# A two-helix minibinder on a DUF5808 domain-containing protein

The starting design is a 70-residue minibinder that lays two helices against a largely nonpolar surface of its target, a DUF5808 domain-containing protein from the Terrabacteria group. All structures and binding effects described here come from computation, and none has been measured.

Target sequence: MKKSSTIIGLGAVAAVGAAVASELRKPAEERTWQGKLGGVVPYDFRPPTTDRLRERMWAPDDDAIVKPHVFGVGWTVNVGRLARKAGVA

Starting binder: SKKALLLFYRREQFAEIDGDIKGVEKMIKFLEGMPDGKAVTEMISALKMVLRNYKLTRKLMNKVFPKLLN

Modelled complex:
Amino acid sequence: MKKSSTIIGLGAVAAVGAAVASELRKPAEERTWQGKLGGVVPYDFRPPTTDRLRERMWAPDDDAIVKPHVFGVGWTVNVGRLARKAGVA
Amino acid sequence: SKKALLLFYRREQFAEIDGDIKGVEKMIKFLEGMPDGKAVTEMISALKMVLRNYKLTRKLMNKVFPKLLN
């Protein structure tokens, strides 16, 4: 099923614009390029790292199945925890 | 299996990021068609930085996912 990637993609584009505008309203020295849109929806526009990729996508010991995206706006699935819950590990 | 789950997850993540890249590219093109302004110019510049880092994220995913499958 591919419903989730289509829905997330559409919402992410509009949210990206809002989050970028949110950063631009700040003085340049205060722009961290990561945070929460409306205090709720996480965003991260910093250059990505392999460590962050693993932390968000593959953390089997972390109880959270849903984590902030490595890059962009919104959440992603911690597939490491999902794999353990499904009895694969 | 772990490999089947990771292969499915990899496919979904690439589809999502490719959609995000296209969406940001369309947003930049839309703004480039708008009247000149300080705010519009600054937004285009920021979105181009975001687009560059989206593409870098995609490259890192290509590097990381094969290692997870081993």

On binder helix 1, L5 rests on target V79 and A83, and L6 on target W58. Binder Y9 lies across target M57, V77 and V79, with hydrogen bonds to T76 and the V77 backbone, while binder E16 hydrogen-bonds to target H69. Binder M27 and M43 cover the target helix running from V13 to L24. Binder helix 2 then passes over target F45, F71 and P48 and reaches target M57 with F65.

Each round makes one or two swaps in the incumbent, the best design so far, and is judged against it.

## Around target M57, W58 and V79

Round 1 swaps Q to L at position 13 and F to W at position 65, and predicted binding stays about the same. Leucine rests on target M57 as glutamine did, whereas tryptophan gives up the phenylalanine's contact with that methionine and finds no lasting partner. Binder Y9 also leaves M57. The added hydrophobic bulk brings no net benefit, and the starting design remains the incumbent.

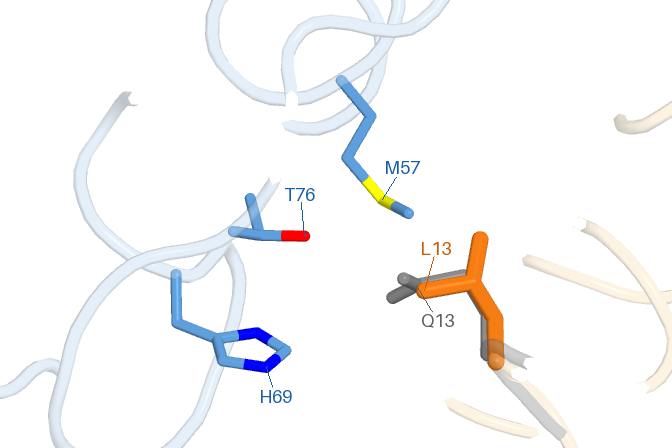
Q to L at position 13 beside target M57, H69 and T76, with the old side chain gray, the new one orange and target residues blue. Here and below, any dashes link polar atoms that lie close in one sampled model; the text goes by what most predictions agree on, which may be fewer bonds.

Round 2 tries L to Y at position 5 with R to Q at position 11. The calculation is indifferent to the pair, which is not kept. Tyrosine loses the leucine's hold on target V79 and A83, and position 11 has no consistent target contact in either form. The packing at position 5 may therefore be dispensable.

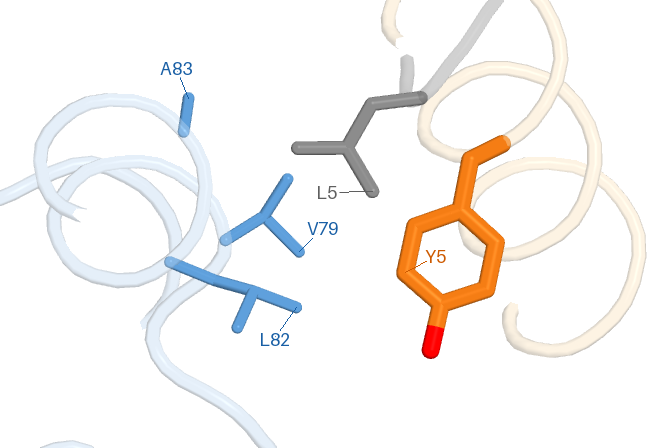
L to Y at position 5, with target V79, L82 and A83.

In round 3, L to V at position 5 and L to Y at position 6 leave the prediction essentially level, so the incumbent stands. The shorter valine also loses target V79 and A83, while tyrosine takes over the leucine's place on target W58. With a larger and a smaller residue both tolerated at position 5, albeit alongside other swaps, this end of helix 1 looks forgiving.

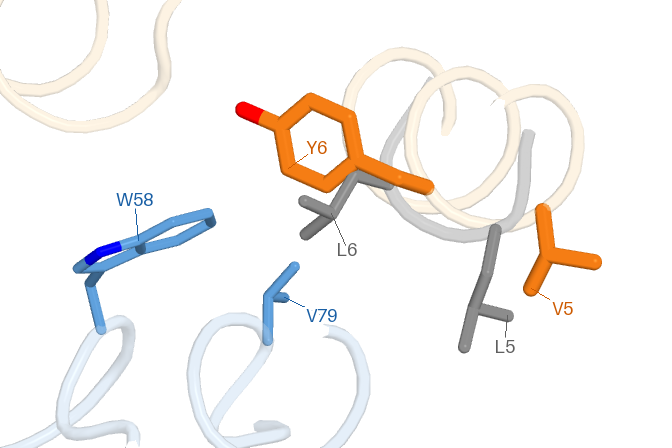
L to V at position 5 and L to Y at position 6 near target W58 and V79, with the old binder laid onto the new pose.

## The target's first helix and its P48 loop

Round 4 swaps D to N at position 20, which is computed to be favorable and gives a new incumbent. Both side chains only graze target A12. Elsewhere, binder L6 gains target V79, binder V64 moves from target T50 to L53, and binder Y9 loses its hydrogen bond to target T76. These shifts offer no clear explanation. One possibility is that a neutral amide costs less than a carboxylate to shield from water beside a nonpolar helix.

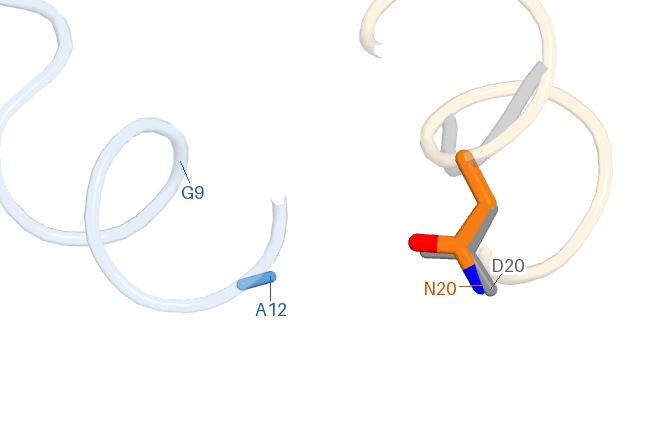
D to N at position 20, with target G9 and A12.

Round 5 combines N to D at position 53 with L to Y at position 56. The predicted effect is positive, and both swaps are carried forward. Aspartate still touches target P48 and F71 but loses the asparagine's contact with P47 and its hydrogen bond to the F45 backbone. Tyrosine replaces leucine against target P48. Aromatic rings often pack well on proline, which could account for the gain, but neither swap is tested alone.

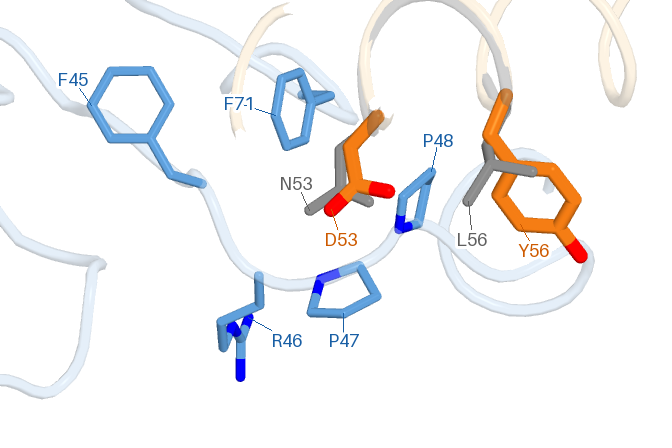
N to D at position 53 and L to Y at position 56, with target F45, R46, P47, P48 and F71.

Round 6, L to F at position 60, is disfavored by the calculation and dropped. The ring keeps the leucine's contacts with target P48 and T49 and extends to T50 and L53. Meanwhile, binder D53 loses target P48 and binder Y54 loses target G72. The larger side chain may be nudging helix 2 out of its seat, so touching more of the target locally need not improve the whole fit.

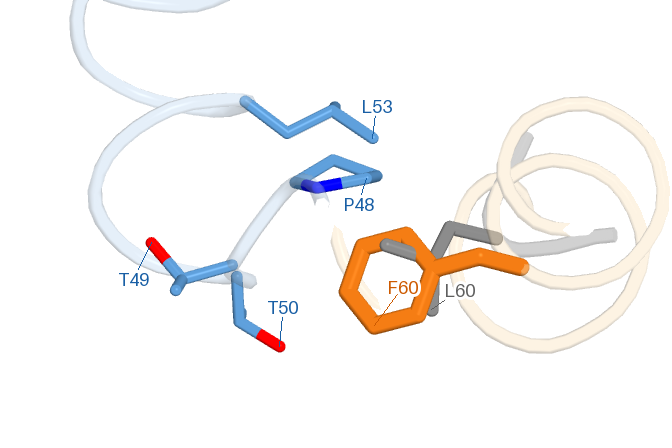
L to F at position 60, with target P48, T49, T50 and L53.

Round 7 swaps M to S at position 27 with no appreciable change in predicted binding, and the incumbent keeps its methionine. That side chain covers target V13 and G17, whereas serine only brushes V13. Binder M43 shifts as well, leaving target G17 and L24 for A21. Position 27 apparently contributes less than its contacts suggest.

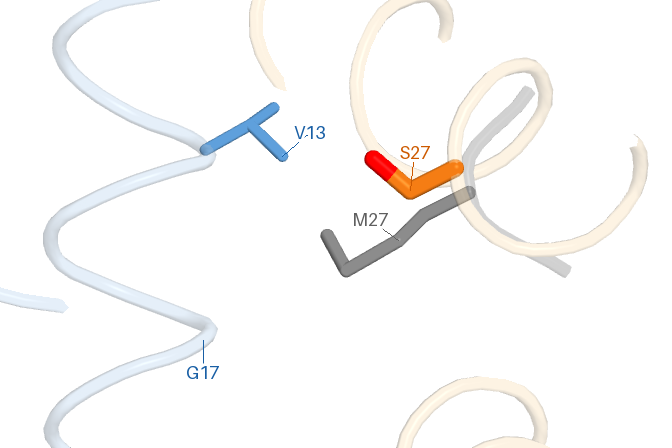
M to S at position 27, with target V13 and G17.

## The patches around target M57 and V16

Round 8 pairs Q to K at position 13 with K to E at position 67. The result is expected to be a weaker binder and is set aside. Lysine preserves the hydrogen bond that glutamine makes to target T76 in the incumbent, but no longer lies against target M57. Position 67, previously free of the target, forms a salt bridge with target R54. An exposed ion pair often earns little because water competes for both charges, and it may not offset the lost packing. Either swap could be responsible.

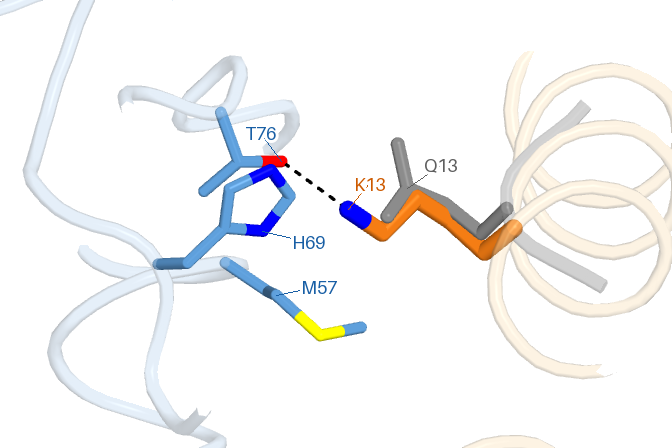
Q to K at position 13, with target M57, H69 and T76.

In round 9, Y to F at position 54 and V to M at position 64 are predicted to boost binding, and this design becomes the incumbent. Phenylalanine retains the tyrosine's contacts with target F71 and G72 and adds V16. Methionine keeps the valine's contact with target L53 and reaches M57, which binder M61 now touches too. Removing a hydroxyl from nonpolar surroundings and lengthening a flexible hydrophobic side chain are both plausible gains, though their shares cannot be separated.

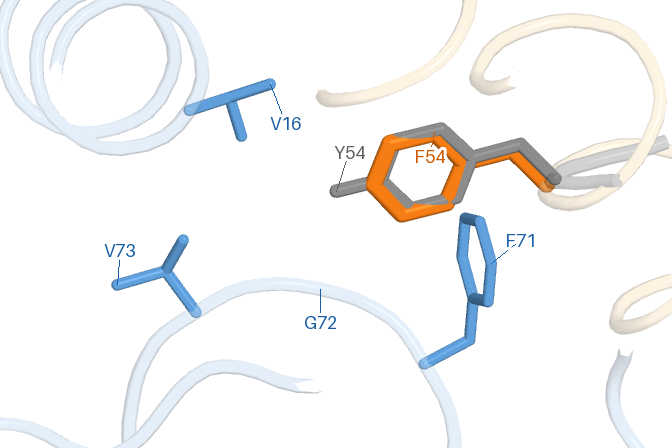
Y to F at position 54, with target V16, F71, G72 and V73.

Round 10 swaps V to R at position 24. The predicted effect is negative, so valine stays. It only skims target V13 and V16, while arginine presses on V16. At the same time binder M27 loses target V13 and G17, and binder M43 trades G17 for A21. A long, charged side chain probably suits this nonpolar helix face poorly and disturbs its neighbors.

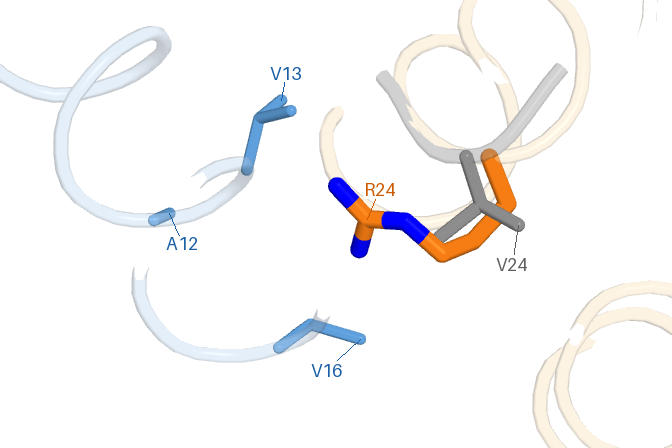
V to R at position 24, with target A12, V13 and V16.

Round 11 brings G to W at position 23 and F to L at position 54, a pair computed to be strongly unfavorable and not retained. Where glycine hardly meets target V13, tryptophan lies on V13 and A14, and binder M27 and M43 both lose target G17. Leucine holds target F71 but lets go of V16 and G72. The design may suffer from crowding at position 23, from a gap at position 54, or from both.

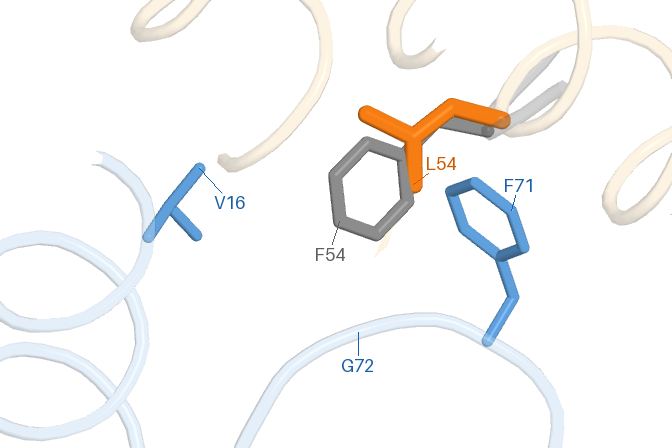
F to L at position 54, with target V16, F71 and G72.

## Along binder helix 2

Round 12, D to T at position 53, is predicted to diminish binding sharply, and aspartate stays. Threonine still meets target F71 but touches P47 in place of P48, and binder M61 loses target M57. The contacts alone hardly explain so large a drop. Unlike aspartate and the original asparagine, threonine branches at its beta carbon, which may fit badly against this loop. It also removes a negative charge near target R46, although no salt bridge is seen there.

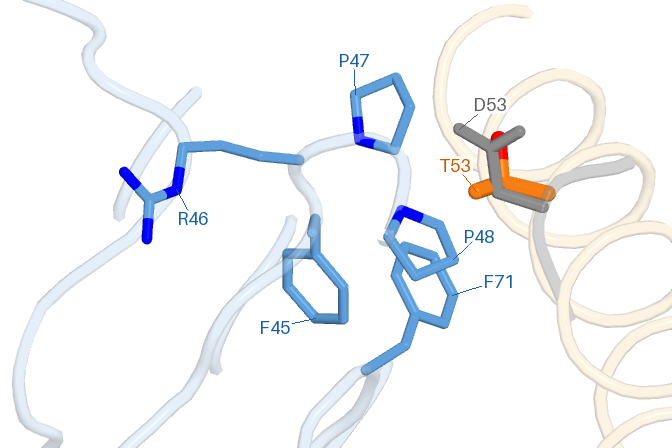
D to T at position 53, with target F45, R46, P47, P48 and F71.

Round 13 swaps M to L at position 43 and T to I at position 57. The calculation heavily disfavors the pair, leaving the incumbent in place. Leucine keeps target V20 and L24 but lacks the methionine's reach to G17. Isoleucine stays on target P48 while exchanging F71 for V70, and binder L60 slides from target P48 and T49 to T50 and L53. This suggests that helix 2 sits differently on the loop.

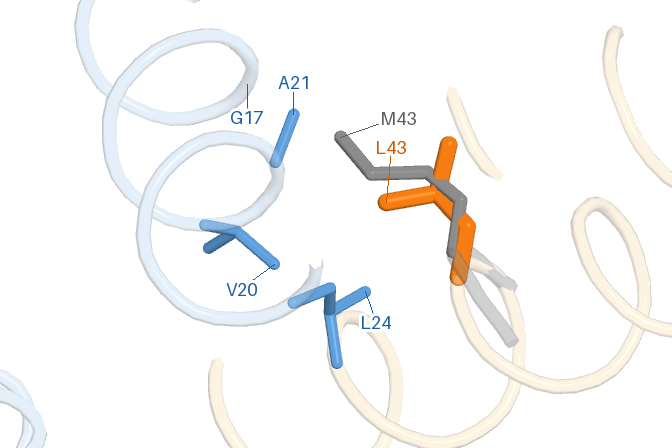
M to L at position 43, with target G17, V20, A21 and L24.

Round 14 repeats T to I at position 57, now with M to A at position 43. This design is also expected to be a much weaker binder and is discarded. Alanine loses target G17 and V20 and scarcely reaches L24. Isoleucine again leaves target F71, touching P48, L53 and V70, and binder L60 again loses P48. The shared isoleucine is a natural suspect, being bulkier than threonine and lacking its hydroxyl, but both rounds also remove M43, so the cause remains open.

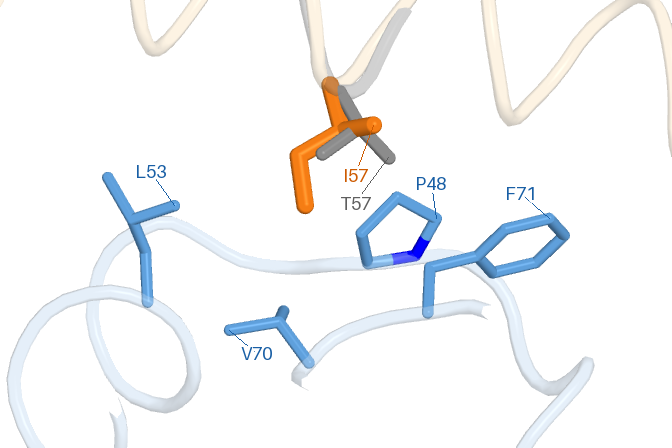
T to I at position 57, with target P48, L53, V70 and F71.

For round 15, F to S at position 65, the predicted effect is strongly negative, and phenylalanine is kept. Serine cannot replace the ring's contact with target M57. Helix 1 shifts too, with binder L5 losing target V79 and A83 and binder L6 leaving target W58. Tryptophan also lost the M57 contact in round 1, with no net penalty for that pair of swaps. The likelier requirement is thus a large hydrophobic side chain, perhaps to brace the binder's helices against each other.

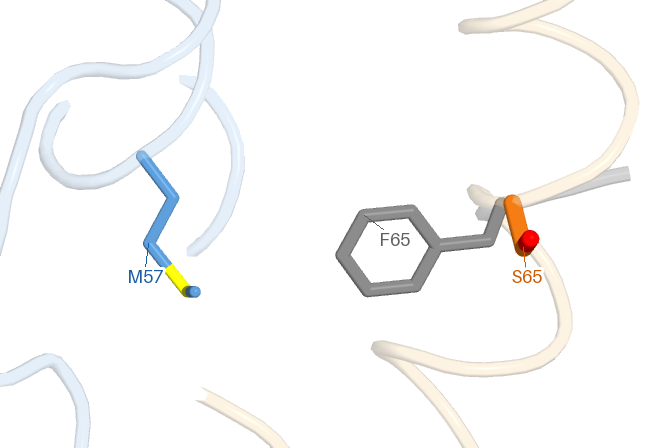
F to S at position 65, with target M57.

Round 16 makes the swaps F to V at position 54 and Y to W at position 56, which are computed to be highly unfavorable and are not adopted. Valine, like leucine before it, retains target F71 while losing V16 and G72. Tryptophan sits on target P48 as tyrosine did, but binder D53 moves from P48 to P47, and binder M61 and M64 leave target M57. Both designs without a ring at position 54 fare badly, which points to that position, though each carries a second swap.

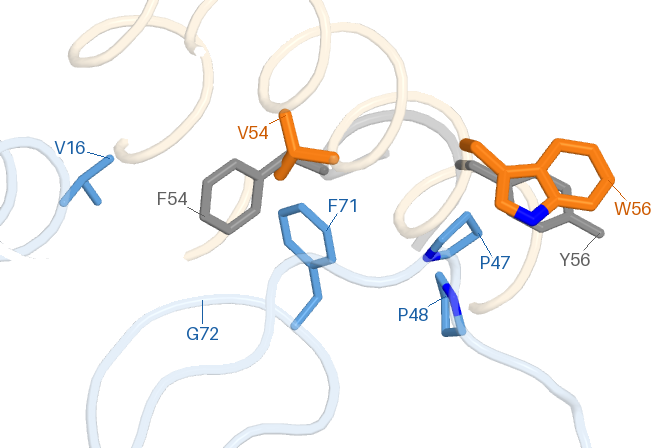
F to V at position 54 and Y to W at position 56, with target V16, P47, P48, F71 and G72.

## The interface as a whole

The best design is the incumbent from round 9, carrying N20, D53, F54, Y56 and M64. It is expected to be a far stronger binder than the starting design, and its interface is modelled with confidence.

Final binder: SKKALLLFYRREQFAEIDGNIKGVEKMIKFLEGMPDGKAVTEMISALKMVLRDFKYTRKLMNKMFPKLLN

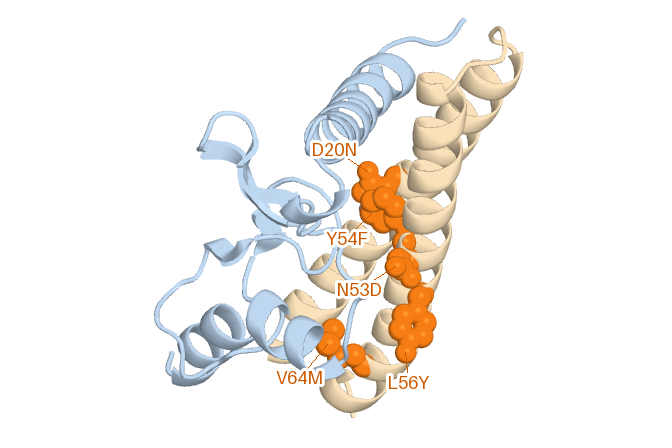
The whole final complex, with the target pale blue, the binder pale orange and the side chains that differ from the start as orange spheres.

The predictions favor a binder whose second helix fits closely over target F71, P48 and M57. They prefer aspartate to threonine at binder position 53 and leucine to phenylalanine at 60, and they call for a large hydrophobic residue at 65. Evidence from paired swaps supports phenylalanine at 54, tyrosine at 56 and methionine at 64, along with keeping M43 and T57. On helix 1, neutral asparagine is favored at 20 and valine over arginine at 24, while positions 5, 6 and 27 appear tolerant. Binder Y9 and E16 keep hydrogen bonds to the target in the final model, but their importance is untested.

The calculations argue against adding charge or bulk beside the target's nonpolar first helix and against shrinking the rings at binder positions 54 and 65. They also caution against new contacts that come at the cost of the existing fit on target P48, F71 and M57.